The target was a DUF523 domain-containing protein.

Target sequence: MYIVSACLAGIKCRYDGKSSENEFVMRLIKEDKAFAVCPELLGGLKTPRPACEVTIDTDGNRKVVTKDGKGYTKEFEEGARKTLEFAKKKGINKAILKSKSPSCGCGLIHDGSFTGALTRGDGLTAELLIKAGLEVYTDKQLEENLNKKI

Starting minibinder sequence: QNHLSPKEKIERLRKKAKREVRKKKGEAKKKLVKKSKLMFNEIAKEDPNLLKEVMIAYEELEMLV

Predicted complex (target, then binder):
Amino acid sequence: MYIVSACLAGIKCRYDGKSSENEFVMRLIKEDKAFAVCPELLGGLKTPRPACEVTIDTDGNRKVVTKDGKGYTKEFEEGARKTLEFAKKKGINKAILKSKSPSCGCGLIHDGSFTGALTRGDGLTAELLIKAGLEVYTDKQLEENLNKKI
Amino acid sequence: QNHLSPKEKIERLRKKAKREVRKKKGEAKKKLVKKSKLMFNEIAKEDPNLLKEVMIAYEELEMLV
Repeated sequence: MYIVSACLAGIKCRYDGKSSENEFVMRLIKEDKAFAVCPELLGGLKTPRPACEVTIDTDGNRKVVTKDGKGYTKEFEEGARKTLEFAKKKGINKAILKSKSPSCGCGLIHDGSFTGALTRGDGLTAELLIKAGLEVYTDKQLEENLNKKI
Repeated sequence: QNHLSPKEKIERLRKKAKREVRKKKGEAKKKLVKKSKLMFNEIAKEDPNLLKEVMIAYEELEMLV
């Protein structure tokens, strides 16, 4: 049983109102082996919404902001907490998360410049799940693993 | 219908699904739960702002099995 980023399940919950449907994730959904979650919607955001990136404030704390500086850190944190609570309640220990997202990115996220530049780090939900001991995969890691098996 | 919000429509669908599942036993019940979850996933694909309600539907249906 997996938690999956809802956009990978074909749910149009991305900030721009699109999805990122993934064939392997859709198979898991059809087989009743995955739960689709969107931490940003769980945290009270809607789709569409302004794009957000993770930044570091002057005190060294991570913040999630829009390009014009509007803050959504609390919503992202609440969505992460609700996602972890759901995983614990269901005994789920595996996740497939959307790459680069400020919630779901794992290993690489946008660097807060709003230029497409990437930095090492995890989105707020990915970080919380990893710290709790879940096995977290990205859609990109899944694609690479399938290619290597061939 | 025209008066019902998307949230009210999905609430009615959740109640109907629970009633139908309660009428079933064994493997027929498990099959109906799986079919109902797929229906709610399709609802979320069409209106992603209902995903919270879809997650509630999943939990409610799983508790019946």

All structures and effects on binding described here were predicted by computer, and none was measured.

## Design 1: Pro48 to Trp

The first replacement was proline 48 to tryptophan, in a binder loop that rested against the target's Lys12, Cys13 and Thr47. Predicted affinity decreased sharply, and the starting sequence remained the parent, the best design so far. The binder could not be placed reliably, suggesting that the bulky ring did not fit.

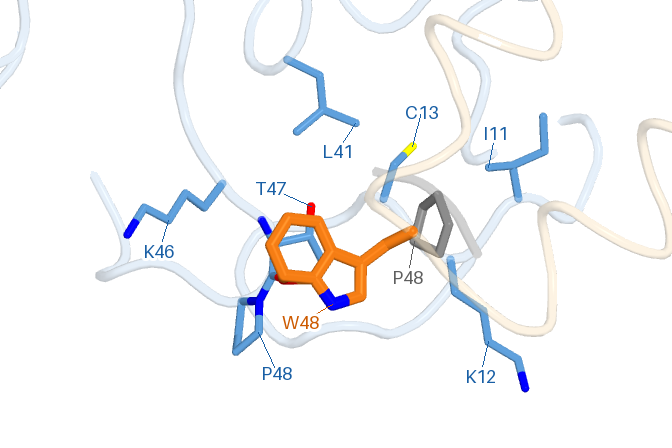
Proline 48 to tryptophan near target Lys12, Cys13 and Thr47, with the old side chain gray, the new one orange and target residues blue. The close-ups each come from a single predicted structure, whose polar contacts are dashed; some don't hold up in repeat predictions, and the text doesn't count them.

## Design 2: Pro48 to Val

Proline 48 to valine altered the same loop contact. This design was predicted to bind worse and was dropped. Its placement was also uncertain; perhaps even a branched side chain of modest size suited the loop poorly.

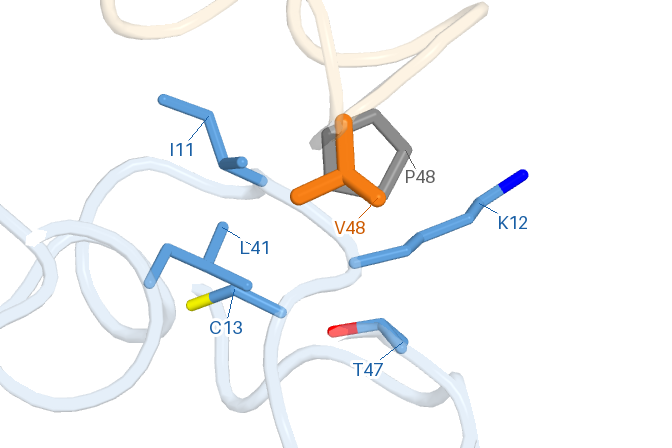
Proline 48 to valine beside target Lys12, Cys13 and Thr47.

## Design 3: Met55 to Tyr

In the binder's third helix, methionine 55 to tyrosine changed a residue touching the target's Val37, Leu42 and Phe86. Predicted affinity held about level, so the parent stayed. Tyrosine reached target Phe35 and hydrogen-bonded to the backbone of Ala36 and Cys38, but the binder's Leu51 and Glu62 lost contacts, possibly cancelling the gain.

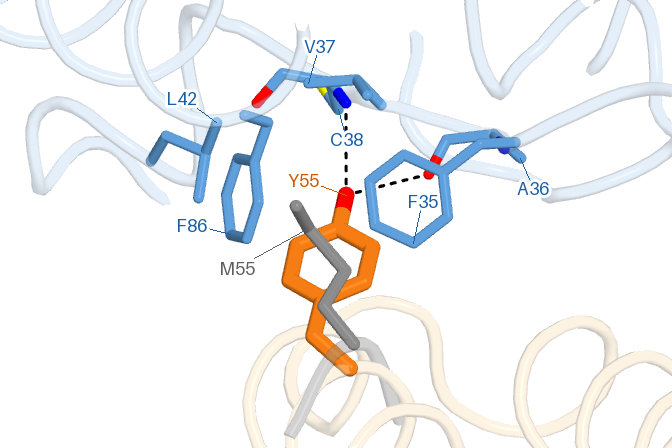
Methionine 55 to tyrosine among target Phe35, Ala36, Cys38, Leu42 and Phe86.

## Design 4: Asn41 to His

Asparagine 41 to histidine replaced a second-helix residue that only grazed the target's Ala9, Ile11, Ile29 and Ala36. Predicted affinity increased greatly, making this the new parent.

Histidine nestled against target Ala9, Ile11 and Ile29 and hydrogen-bonded to the Ala9 backbone, while binder Leu38 gained contact with target Lys30. The ring probably filled an underused hydrophobic patch while still offering a polar atom to the backbone.

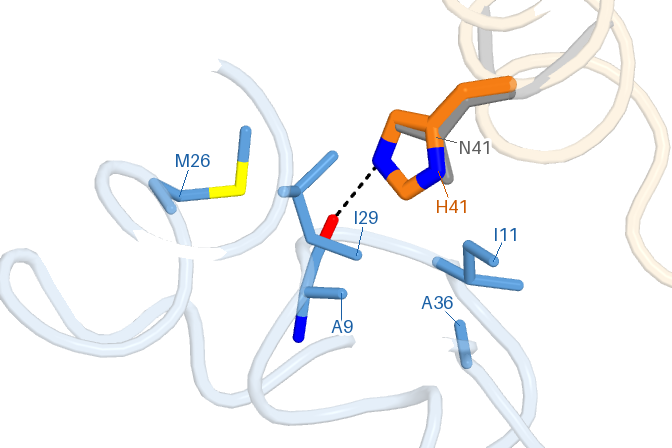
Asparagine 41 to histidine with target Ala9, Ile11 and Ile29.

## Design 5: Glu62 to Ile

Next came glutamate 62 to isoleucine, in the third helix. The glutamate lay against target Phe35 and formed a salt bridge with Lys90, though it was also near the like-charged Asp32. The replacement was computed to be unfavorable and was not kept. Isoleucine retained only the Phe35 contact, so the salt bridge likely mattered more than the repulsion.

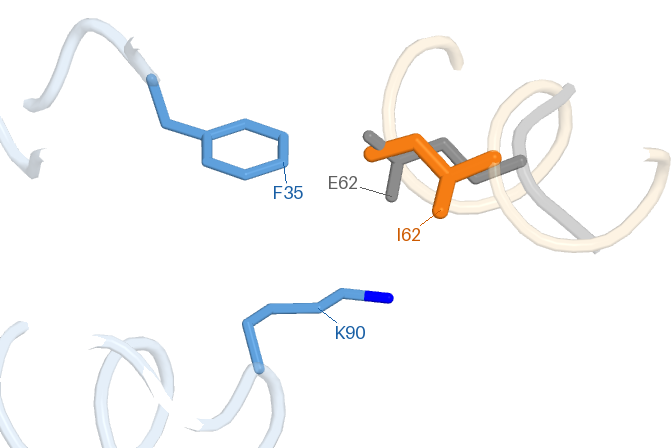
Glutamate 62 to isoleucine beside target Phe35 and Lys90.

## Design 6: Lys45 to Phe, Tyr58 to Leu

This design combined lysine 45 to phenylalanine with tyrosine 58 to leucine. The second-helix lysine touched target Gly10 and Ile11 and paired with Glu21; the third-helix tyrosine met target Phe35. The result was expected to be a much weaker binder and was discarded. No dependable binding arrangement emerged, and neither replacement could be blamed alone.

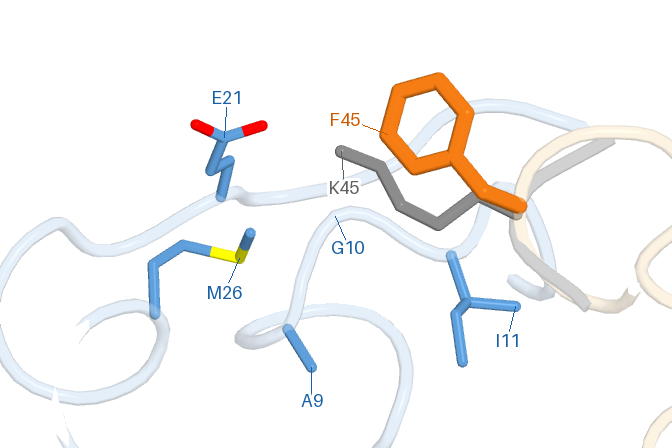
Lysine 45 to phenylalanine near target Gly10, Ile11 and Glu21.

## Design 7: Pro48 to Ala

Proline 48 to alanine revisited the loop beside target Lys12, Cys13 and Thr47. The design was predicted to bind better and became the parent, carrying His41 with it.

Alanine kept the Lys12 and Cys13 contacts. Binder Asn49 now touched target Lys46, and binder Glu59 gained a salt bridge to target Lys90. Considering tryptophan and valine too, a small side chain seemed to let this loop settle best.

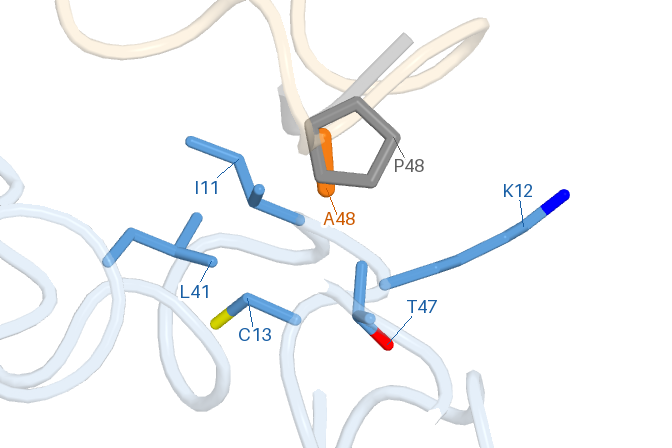
Proline 48 to alanine with target Lys12, Cys13 and Thr47.

## Design 8: Glu62 to Leu

Glutamate 62 to leucine changed the partner of target Phe35 and Lys90. It was expected to reduce affinity, and the parent stood. Leucine still touched Phe35, and hydrogen bonds appeared elsewhere, but these apparently could not make up for the missing charge pair.

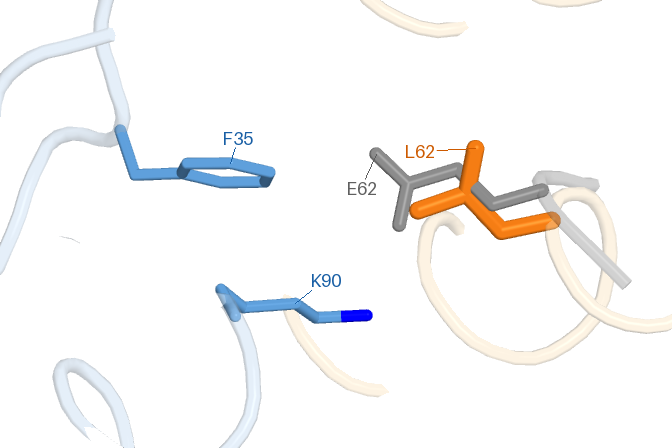
Glutamate 62 to leucine beside target Phe35 and Lys90.

## Design 9: Lys37 to Tyr, His41 to Glu

Lysine 37 to tyrosine accompanied histidine 41 to glutamate in the second helix. The lysine had paired with target Asp32, while the histidine sat against target Ala9, Ile11 and Ile29. Predicted affinity fell steeply, and both were dropped.

Tyrosine reached target Phe35 and the Ala36 backbone. Glutamate lost the Ala9 hydrogen bond and put a charge against the two isoleucines. That was plausibly costly, though the binder's salt bridges from positions 37 and 45 vanished too.

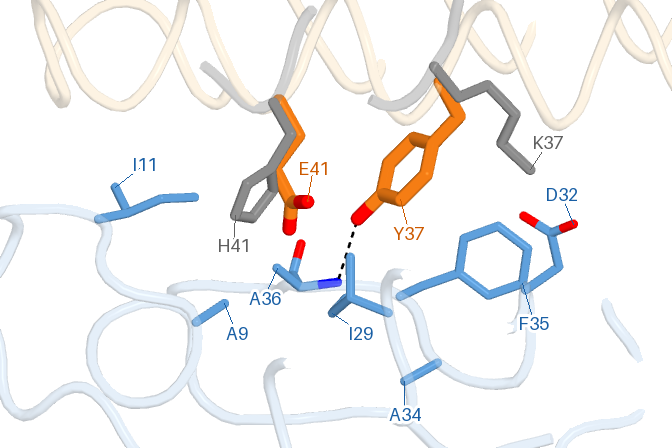
Histidine 41 to glutamate and lysine 37 to tyrosine with target Ala9, Ile11, Ile29, Asp32 and Phe35.

## Design 10: Leu51 to Ile

Leucine 51 to isoleucine reshaped a third-helix side chain touching target Val37 and Leu41. It was computed to be unfavorable, so leucine stayed. Isoleucine kept both contacts, leaving no clear local explanation, although binder Glu59 lost its bridge to target Lys90.

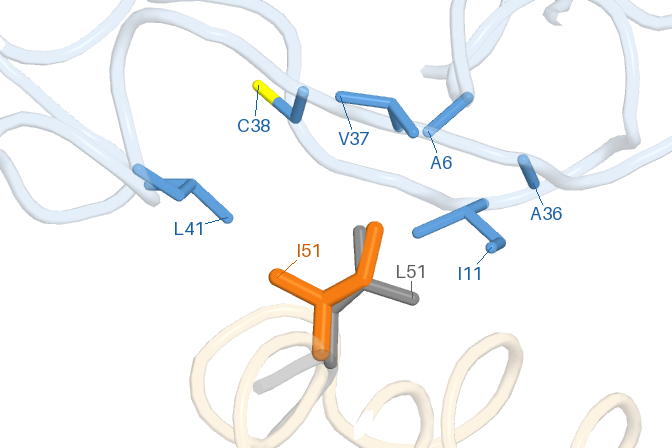
Leucine 51 to isoleucine near target Val37, Cys38 and Leu41.

## Design 11: Glu59 to Asp

Glutamate 59 to aspartate shortened the third-helix residue paired with target Lys89 and Lys90. Predicted affinity was essentially unchanged, and the parent was retained. Both salt bridges survived, suggesting that charge mattered more than reach here.

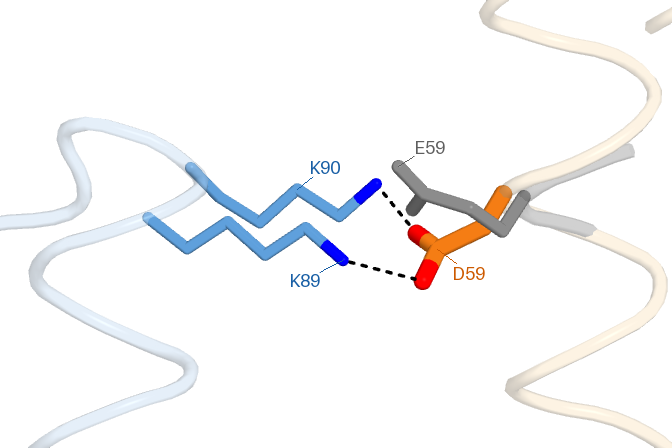
Glutamate 59 to aspartate with target Lys89 and Lys90.

## Design 12: Leu38 to Val, Lys45 to Ser

Leucine 38 to valine came with lysine 45 to serine. From the second helix, the leucine touched target Ile29 and Lys30, and the lysine met Gly10, Ile11 and Glu21. The pair was predicted to bind far worse and was set aside. Both shorter side chains scarcely reached the target, and the Glu21 salt bridge disappeared; either replacement could have driven the decline.

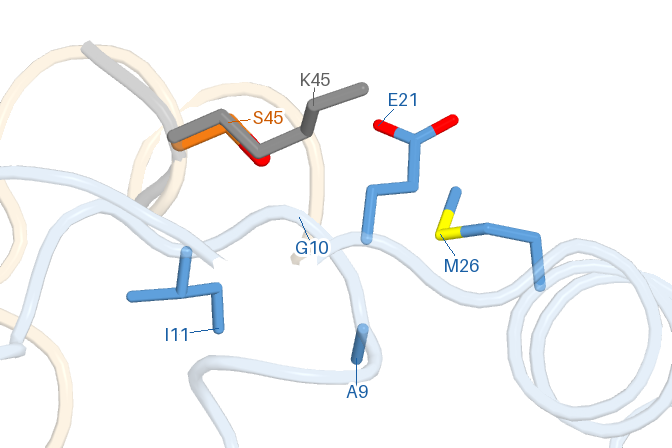
Lysine 45 to serine near target Gly10, Ile11 and Glu21.

## Design 13: Lys37 to Pro, Tyr58 to Leu

Lysine 37 to proline was joined by tyrosine 58 to leucine. The lysine bridged to target Asp32, while the tyrosine only brushed target Phe35 in this parent. Computed to be highly unfavorable, the design was dropped. Its position on the target was uncertain. Proline may have disrupted the helix, but its effect was not isolated.

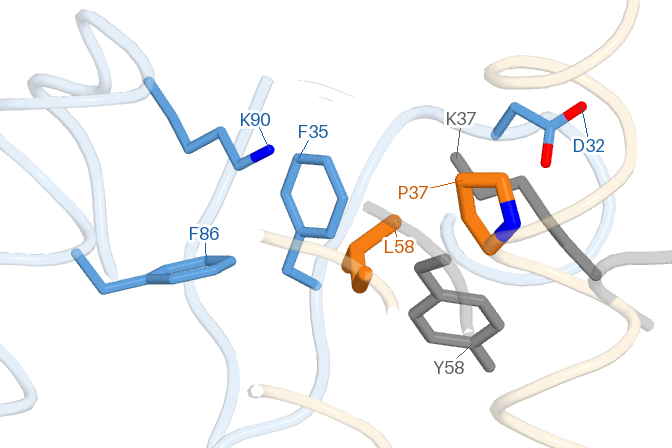
Lysine 37 to proline and tyrosine 58 to leucine with target Asp32 and Phe35.

## Design 14: Leu38 to Glu

Leucine 38 to glutamate altered the contact with target Ile29 and Lys30. Predicted affinity decreased, leaving the parent in place. Glutamate lost Ile29 and only skimmed Lys30 without forming a salt bridge, so this spot appeared to favor hydrophobic packing despite the nearby positive charge.

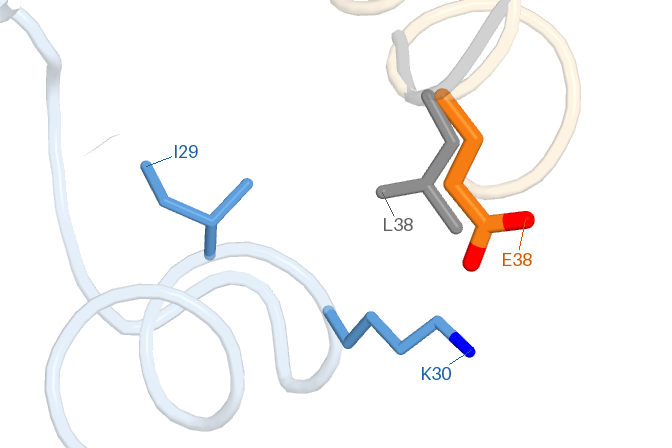
Leucine 38 to glutamate beside target Ile29 and Lys30.

## Design 15: Ala44 to Gly

Alanine 44 to glycine changed a second-helix residue resting on target Ile11. The replacement was expected to reduce affinity greatly and was not kept. Glycine hardly reached Ile11. Removing the methyl group probably cost both packing and helix stability, since glycine makes a backbone more flexible.

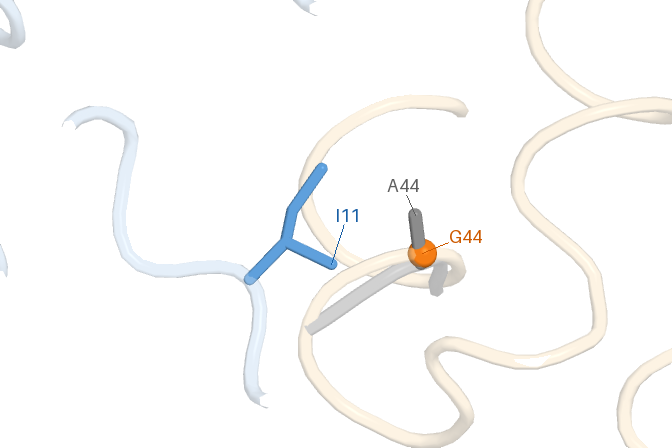
Alanine 44 to glycine beside target Ile11.

## Design 16: Glu62 to Gln

Glutamate 62 to glutamine put a neutral group of similar size at the position facing target Phe35 and Lys90. The design was expected to be a weaker binder, and glutamate stayed. Glutamine made no lasting target contact. Together with isoleucine and leucine, it pointed to a need for negative charge.

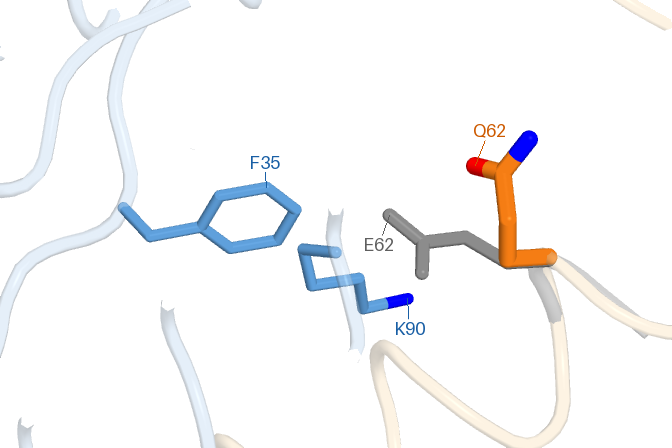
Glutamate 62 to glutamine with target Phe35 and Lys90.

## Design 17: Ser36 to Thr, Tyr58 to Ile

Serine 36 to threonine was paired with tyrosine 58 to isoleucine. The second-helix serine had no consistent target contact, and the tyrosine grazed target Phe35. Together they were expected to enhance affinity, and this became the parent.

Threonine likewise made no lasting contact, and isoleucine only brushed Phe35, though binder Glu59 gained packing against target Lys90. These contacts did not clearly explain the gain or show which replacement produced it.

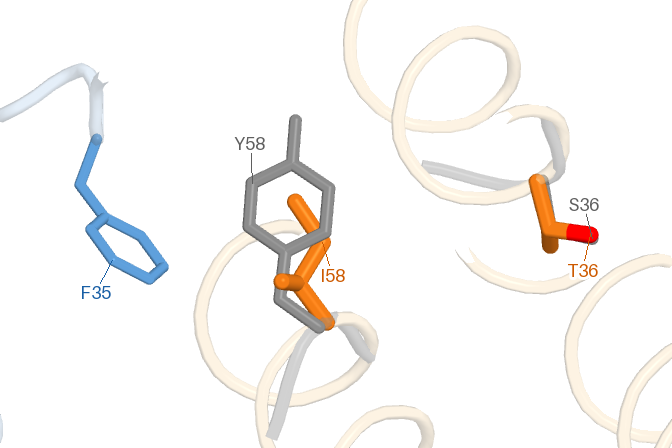
Tyrosine 58 to isoleucine and serine 36 to threonine, with target Phe35.

## Design 18: Ala48 to Pro, Glu59 to Val

Alanine 48 to proline came with glutamate 59 to valine. The alanine touched target Lys12 and Cys13, and the glutamate paired with Lys89 and Lys90. This design was predicted to bind worse and was discarded.

The binder shifted, with proline meeting target Thr47 and valine meeting Leu42 and Phe86, while binder Lys34 and Lys37 lost packing. Both the restored proline and the missing salt bridges may have contributed.

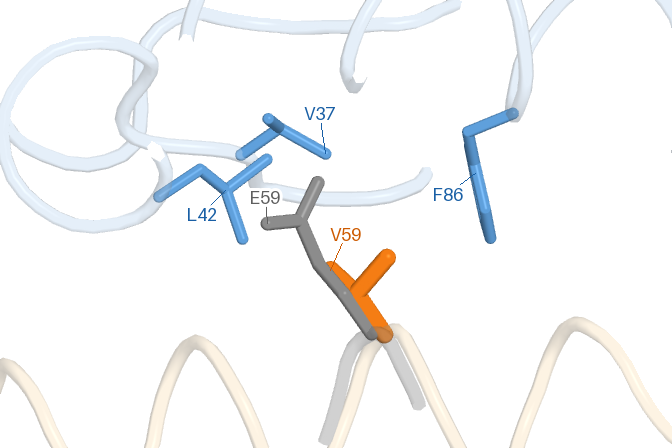
Glutamate 59 to valine near target Val37, Leu42 and Phe86, with the old binder overlaid on the new pose.

## Design 19: Met55 to Leu

Methionine 55 to leucine replaced a residue lying against target Leu42 and Phe86. Predicted affinity barely moved, so methionine stayed. Leucine made only glancing contacts, but binder Ile58 now leaned on target Phe35, perhaps compensating.

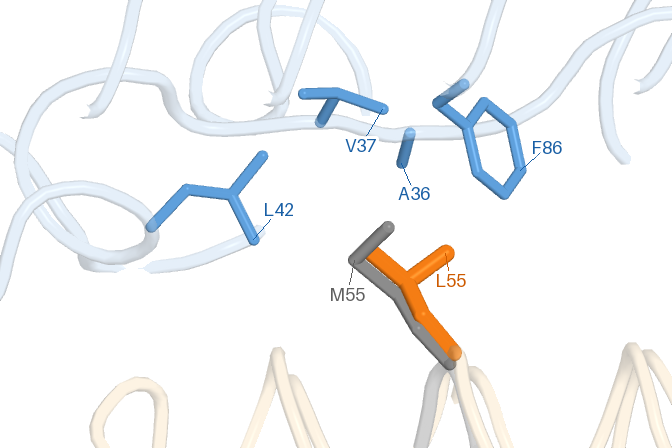
Methionine 55 to leucine among target Ala36, Val37, Leu42 and Phe86.

## What the predictions favored

The best was design 17, predicted to bind far better than the start, with a confidently modelled interface. It carried serine 36 to threonine, asparagine 41 to histidine, proline 48 to alanine and tyrosine 58 to isoleucine.

Final sequence: QNHLSPKEKIERLRKKAKREVRKKKGEAKKKLVKKTKLMFHEIAKEDANLLKEVMIAIEELEMLV

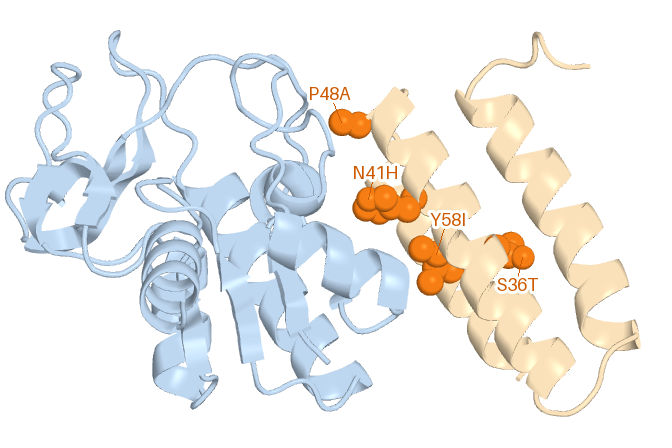
The final complex, with the target pale blue, the binder pale orange and side chains that differ from the start as orange spheres.

On the binder's second helix, the predictions favored close packing around target Ile11 and Ile29: histidine at 41 with its backbone hydrogen bond, alanine at 44 and hydrophobic leucine at 38. Binder Lys37 and Lys45 supplied flanking salt bridges, though neither was changed alone. The loop did best with a small alanine at 48.

On the third helix, they favored leucine over isoleucine at 51 and acidic residues facing target Lys89 and Lys90, with glutamate at 62 and either acid at 59. Position 55 tolerated other large side chains, and Thr36 and Ile58 were supported only as a pair. The predictions argued against bulky or branched residues at 48, glycine at 44, a neutral residue at 62, and negative charge at 38 and probably 41.